# Edits to a minibinder against 2,3,4,5-tetrahydropyridine-2,6-dicarboxylate N-acetyltransferase

Target sequence: MVLLSFAGRTPEVHETAWIAENASLIGKVRVHPDASVWFGAVLRGDIDEIELGAGSNLQDNVVVHTEQGSPAIVGSGVSVGHGAVVHGCTIEDGCLIGMNATVLTGAVVGRDSLVAAGSVVLEGAVIPPRSLVAGVPGKVRRELTDEEIAALHGNASRYVTRAAVYRAEG

Starting binder, 68 residues: FRYADLSPEQKEELIDNYAEAQILFLPLEQKIYEEGDEEAARKYAELQARVGGLDPAELRALIDRLRQ

Predicted starting complex, target first:
Amino acid sequence: MVLLSFAGRTPEVHETAWIAENASLIGKVRVHPDASVWFGAVLRGDIDEIELGAGSNLQDNVVVHTEQGSPAIVGSGVSVGHGAVVHGCTIEDGCLIGMNATVLTGAVVGRDSLVAAGSVVLEGAVIPPRSLVAGVPGKVRRELTDEEIAALHGNASRYVTRAAVYRAEG
Amino acid sequence: FRYADLSPEQKEELIDNYAEAQILFLPLEQKIYEEGDEEAARKYAELQARVGGLDPAELRALIDRLRQ
């Protein structure tokens, strides 16, 4: 893992979190318990802060950046799929951000929502809880069911288990 | 079908149906992983094999059937 200080701020990583060897964390970044940052991901907290909540995962080549006044806050139990971009926005607990989706500055993705792969959630968009979001631009398509939300949580839990294996081995 | 031949409404329908397919994979995966559910595994394999080749109406029909 590459941990770089910037402007007197150093990434803070909880002892039970796992960071892949080729991930890069810069500046004001906080990684909470059981969270994981996967291969080639970049968290650049050189403008505003980045928070990665407990049990959340940033999969391969995820990019997180910020703007002044717009921190990137990823809640607990969130999955962020391969190659997604999280830029100065809030992703509330229990969400799944599909691979190659983009969530732009000032957006709020409400709890227990799914942003479909390849979607673009525009700047300042406020997505209600329990939403299925898809398209460019991303639009709420319907509400998720309890079974579907349980499956989002199950996905995040499987990543916690898999990351624990990587952490134990080395 | 050819994507270029779809109407704007059909293109929106395709977006909806792909999102539905994406969410449908998750409960199926969970049943396979936690229960070894063979019916879920068959549904998963069918969805994976067909999702990319169906026009909007065909994909909708597949999704509706697999949800039962």

The site on this acetyltransferase spanned strand residues L132, A134, R141 and R142, neighboring loops, and a helical stretch including E147, E148, A151 and R158. The binder met it mainly through its first helix, which carried every edit below. All structures and binding effects were computed, not measured. Each design was compared with the template, the best design up to that point.

## Design 1

Y18R with P27E pushed predicted binding upward. Neither Y18 nor R18 held a steady target contact. P27 had packed against target A151, whereas E27 lay near the like charges of target E147 and E148, so these contacts did not explain the gain. Replacing proline may have steadied the helix, but neither edit was tested alone. Both entered the template.

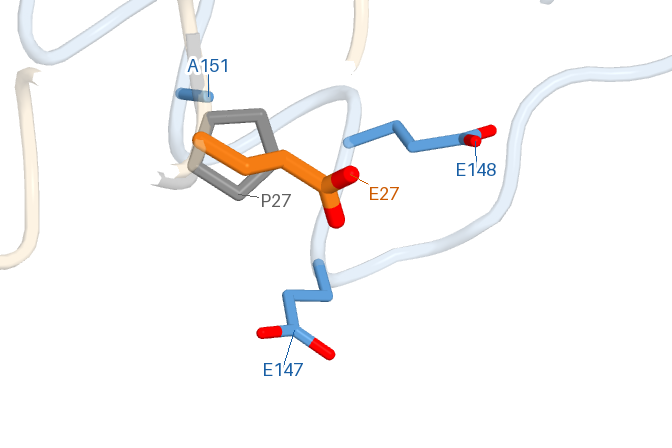
P27E near target E147, E148 and A151, with the old side chain gray, the new one orange and target residues blue. Throughout, dashed lines are the polar contacts of just the one model drawn; the text counts only contacts that most of the models share.

## Design 2

The combined effect of Q22E, F25M and E29Q on modeled binding was favorable. E22 kept the packing on target A116 and the hydrogen bond to the A117 backbone, and added packing on A117. Position 25 had no steady contact before or after. Q29 gave up a salt bridge to target R158, while binder Q30 traded a hydrogen bond to the target A151 backbone for one to R158. No single edit could be credited, and all three were kept.

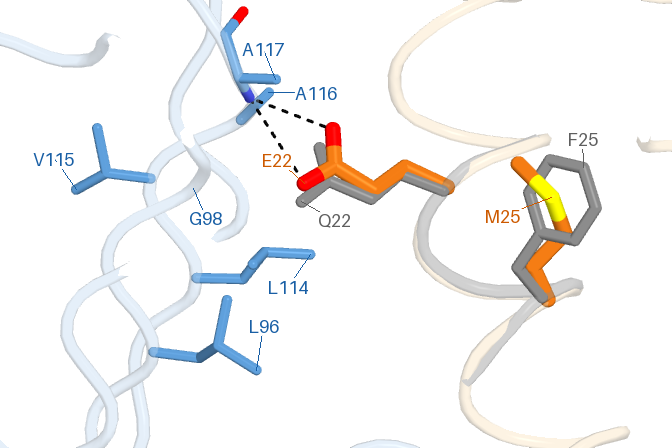
Q22E and F25M with target L96, L114, A116 and A117.

## Design 3

In the K31V variant, predicted recognition of the target was poorer than in the template. K31 had only grazed target E147, and V31 made no steady contact. Elsewhere, binder R67 lost its salt bridge to target E148, though Q29 and Q30 gained contacts. Valine's weak helix preference may have contributed. The edit was dropped.

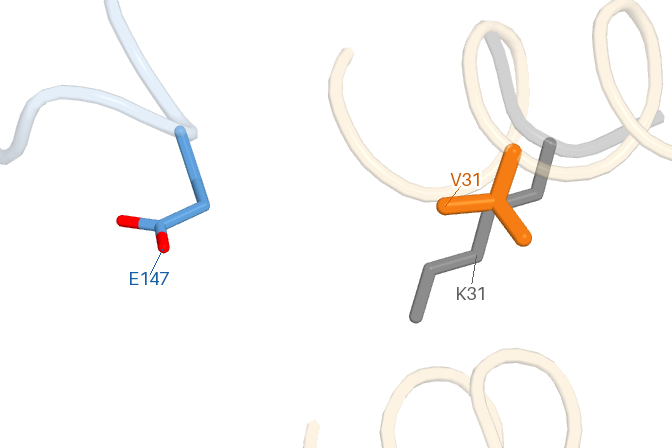
K31V beside target E147.

## Design 4

A19S with E20P drove predicted binding sharply downward. A19 had rested on target L132, and E20 had formed a salt bridge with target R142. The variant could not be placed reliably. Proline removes that charge and disrupts helical hydrogen bonding, while serine brings a hydroxyl to a nonpolar contact, so either could have been responsible. Neither was kept.

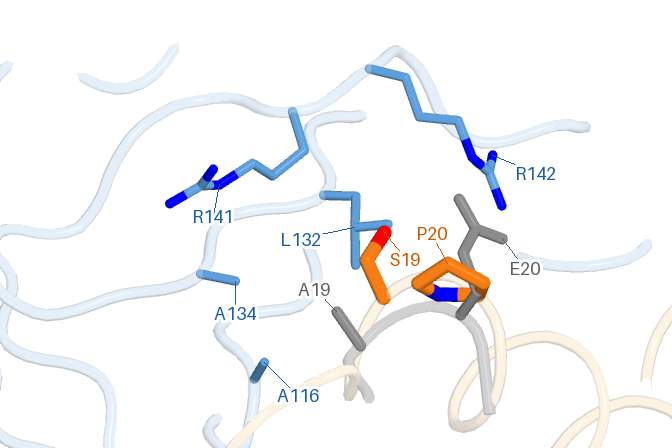
A19S and E20P laid onto the template's pose near target L132 and R142.

## Design 5

The predicted effect of I15Q on binding was unfavorable. I15 had packed against target A134, G135 and R141, and Q15 retained only the first two. A polar amide probably suited this small nonpolar patch less well than isoleucine did. The template kept I15.

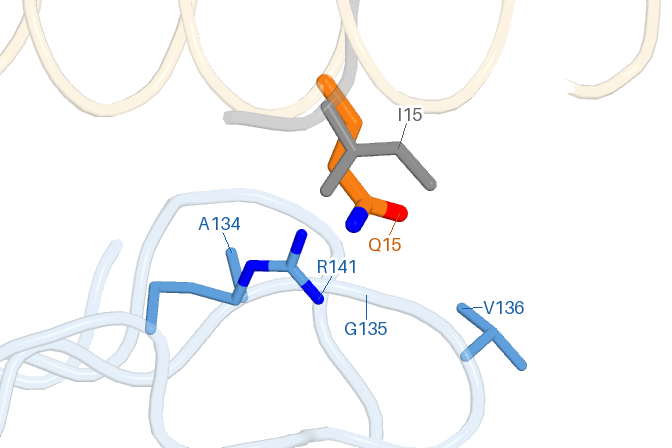
I15Q against target A134, G135 and R141.

## Design 6

With E12R and L26Y, modeled recognition was far poorer than in the template, and no dependable pose emerged. E12 had paired with target R141, which an arginine would be expected to repel. L26 had packed on target L96 and N155, where tyrosine may have been too bulky. Both edits were discarded.

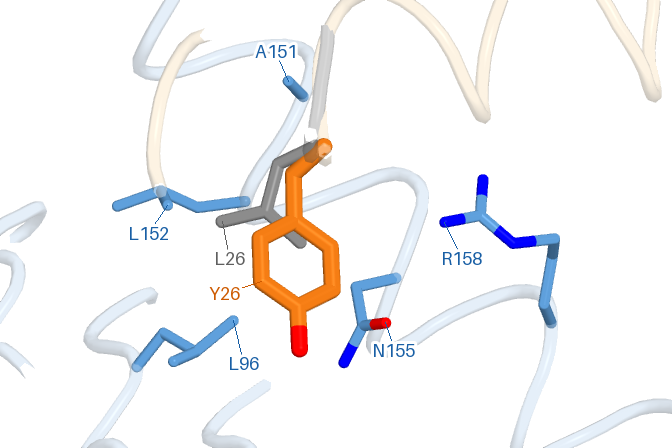
L26Y laid onto the template's pose near target L96 and N155.

## Design 7

E27V raised predicted binding. E27 had touched target E148 while holding its negative charge close to both E147 and E148. V27 packed against both glutamates, and the gain plausibly came from relieving that repulsion. Binder Q30 also gained packing on target A151, and K31 formed a salt bridge with target E147. This design became the template.

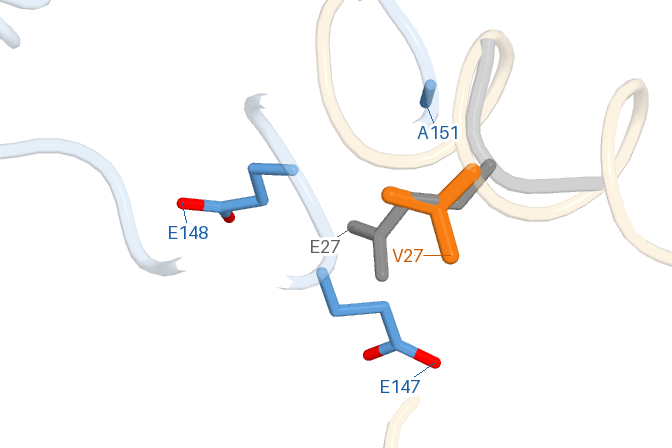
E27V beside target E147, E148 and A151.

## Design 8

The effect of A19S with Q30G on computed binding was strongly unfavorable, leaving the binder's position uncertain. Glycine removed the side chain that had packed on target A151 and hydrogen-bonded to target R158, and it tends to loosen helices. Serine again replaced the alanine on target L132. The two effects could not be separated, and neither edit was kept.

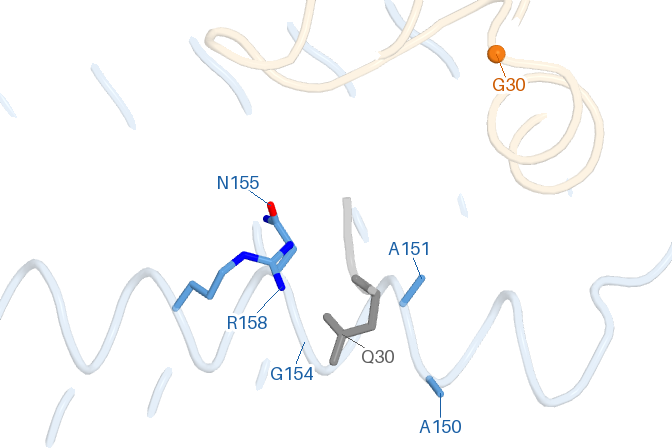
Q30G laid onto the template's pose near target A151 and R158.

## Design 9

In the variant carrying E20R, I23V and V27I, predicted recognition fell below the template's. R20 replaced the salt bridge to target R142 with a like-charge encounter, a plausible cost. The shorter V23 still touched target E148 but met L132 instead of L114. I27 kept valine's partners, although the Q30 packing and K31 salt bridge gained in design 7 disappeared. The template stood.

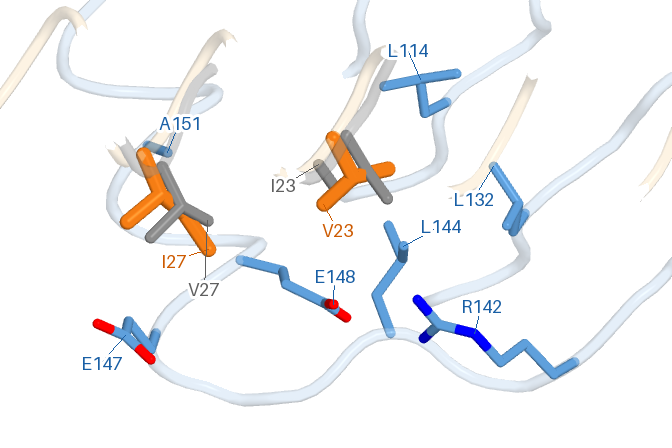
I23V and V27I among target L114, L132, E147 and E148.

## Design 10

I23K, V27I and K31P together lowered predicted binding steeply, with no trustworthy pose. Lysine put a charge where I23 had packed on target L114 and E148, and isoleucine enlarged the side chain facing the target's glutamates. Proline removed the lysine paired with target E147 and may have distorted the helix. All three were dropped.

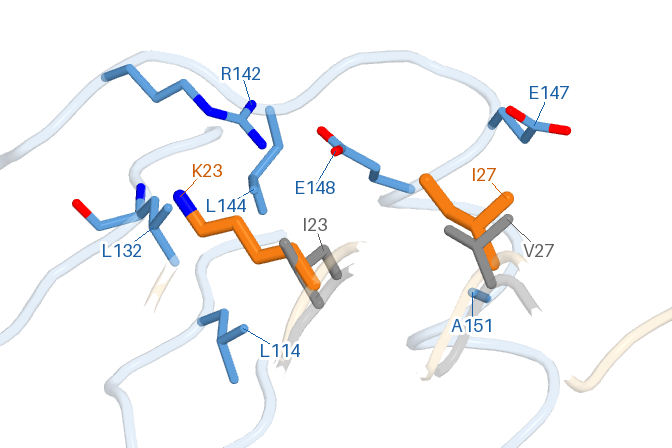
I23K and V27I laid onto the template's pose near target L114, E147 and E148.

## Design 11

The modeled effect of I15F with E20D on binding was unfavorable. F15 lay on target G135 rather than A134. The shorter D20 kept the salt bridge to target R142 and avoided the nearby charge of E148, but no longer packed against R142. Fit may therefore have mattered as well as charge. Neither edit was retained.

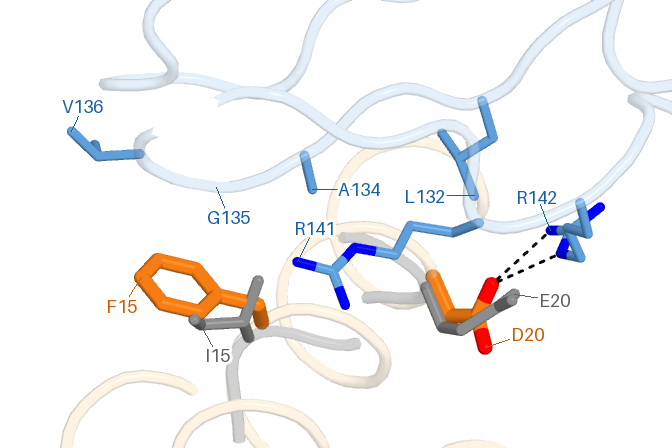
I15F and E20D with target A134, G135 and R142.

## Design 12

With I15L and I23D, predicted recognition was much poorer than in the template, and the pose was unresolved. Leucine reshaped the side chain that had rested on target A134. Aspartate placed an acid between nonpolar L114 and acidic E148 of the target, making it the likelier cause, though it was not tested alone. Both were discarded.

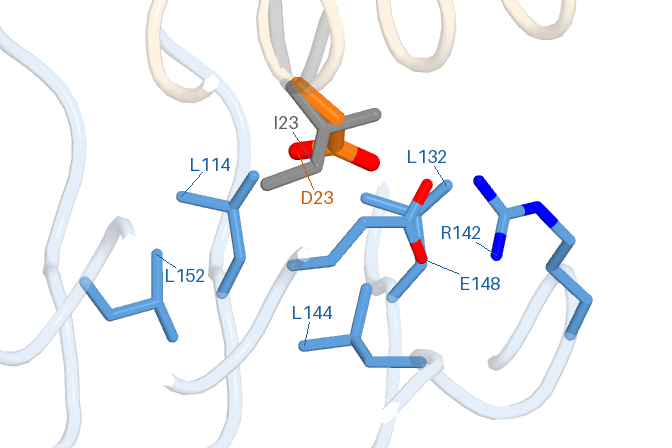
I23D laid onto the template's pose near target L114 and E148.

## Design 13

D16L, A19F and Y33K sent predicted binding far downward. L16 touched target R141 but could not replace the salt bridge, while K33, like Y33, packed on target R158. F19 left target L132 for A116, A117 and A134, and binder I15, E20 and E22 each lost a packing contact, suggesting that the ring crowded its neighbors. The template was unchanged.

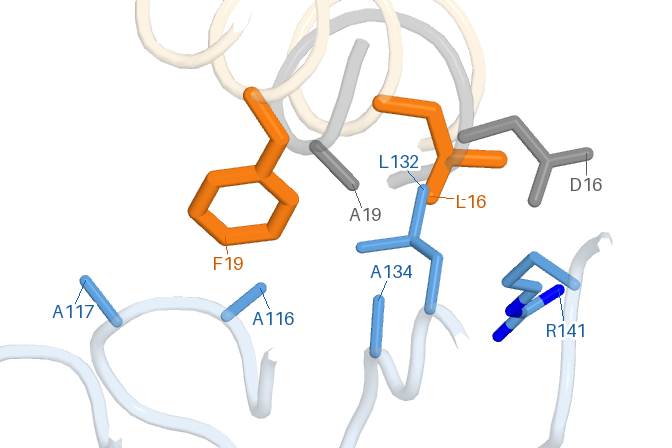
A19F and D16L among target A116, A117, L132, A134 and R141.

## Design 14

The predicted effect of A19V, E22L and K31G on binding was severely unfavorable, and no reliable complex was obtained. Valine added bulk where A19 had met target L132. Leucine replaced the polar residue bonded to the target A117 backbone, and glycine removed the partner of target E147. The causes remained entangled, and no edit was kept.

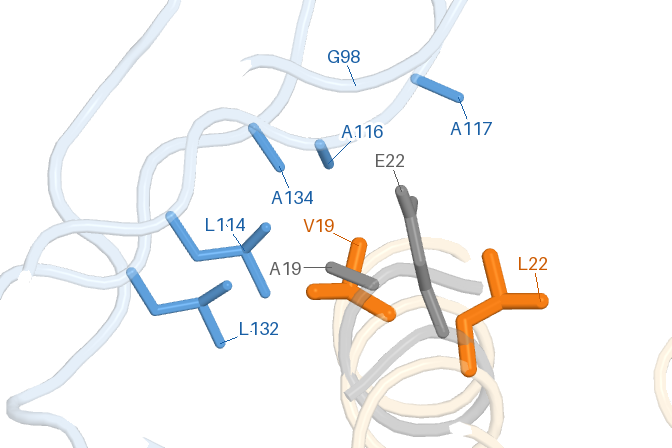
A19V and E22L near target A116, A117 and L132.

## Design 15

In the variant with K31N and Y33Q, modeled recognition was about equal to the template's. N31 only brushed target E147, losing the salt bridge, and Q33 packed on target R158 as tyrosine had. Unless the edits offset each other, neither that bridge nor the aromatic ring was essential. The template was retained.

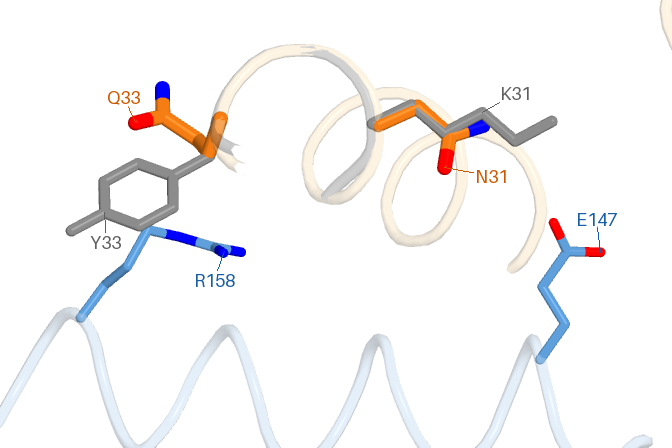
K31N and Y33Q beside target E147 and R158.

## Design 16

E12I, E20D and E22Q together cut predicted binding heavily. I12 lost the salt bridge to target R141 and scarcely reached it. D20 again kept its bridge to target R142 without the packing, while Q22 preserved the contacts with target A116 and A117. The weakened grip on both arginines was a plausible explanation. None was carried forward.

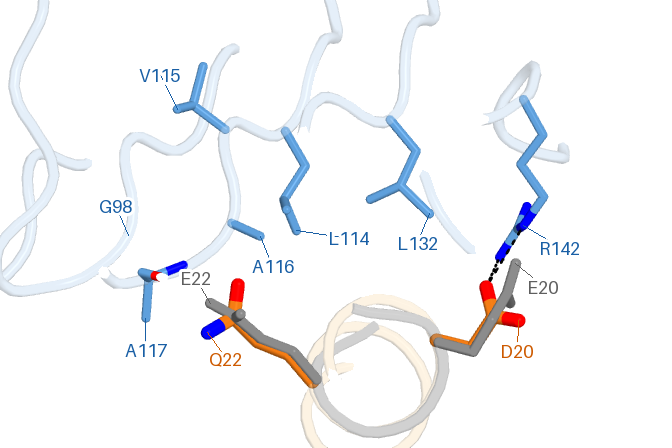
E22Q and E20D with target A116, A117 and R142.

## Design 17

The computed effect of E12R, A19S and E22Q on binding was strongly unfavorable. R12 had no steady target contact, whereas S19 still met target L132 and Q22 kept its contacts with target A116 and A117. The lost salt bridge to target R141 was the clearest change, although the other edits may also have contributed. All were dropped.

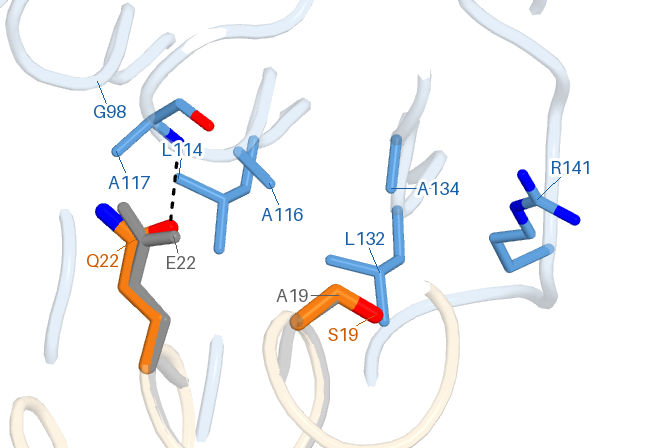
E22Q and A19S near target A116, A117 and L132.

## What the predictions favor

Design 7 was the best overall, with a confidently modeled interface and far better predicted binding than the start. It carried Y18R, Q22E, F25M, P27V and E29Q.

Final sequence: FRYADLSPEQKEELIDNRAEAEILMLVLQQKIYEEGDEEAARKYAELQARVGGLDPAELRALIDRLRQ

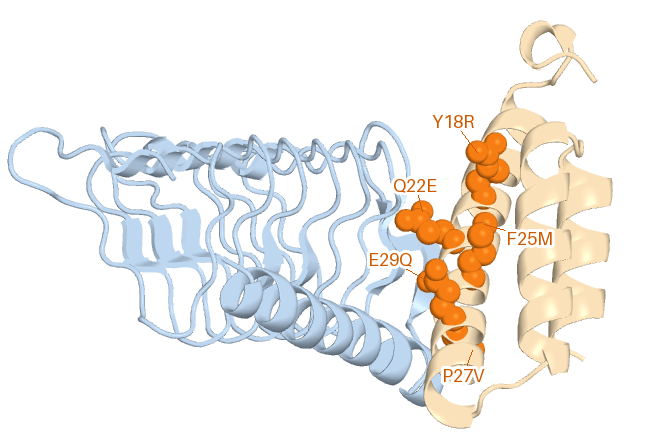
The final complex, with the target pale blue, the binder pale orange and side chains differing from the start as orange spheres.

The predictions favored a helix with acids at binder positions 12 and 16 facing target R141, and a full-length glutamate at 20 facing R142. Nonpolar contacts came from I15 on target A134, the small A19 on L132, I23 on L114 and L26 on L96. Polar E22 bonded to the target A117 backbone, and Q30 to R158. Beside target E147 and E148, neutral valine at 27 was preferred to glutamate, while positions 31 and 33 tolerated a pair of polar amides.

Single edits established only the preferences for I15 over glutamine, V27 over glutamate and K31 over valine, so the rest was inferred from combined edits and contacts. On that evidence, the predictions argued against arginine opposite the target's arginines, a larger or polar residue at 19, charge at 23, and new prolines or glycines within the binding helix.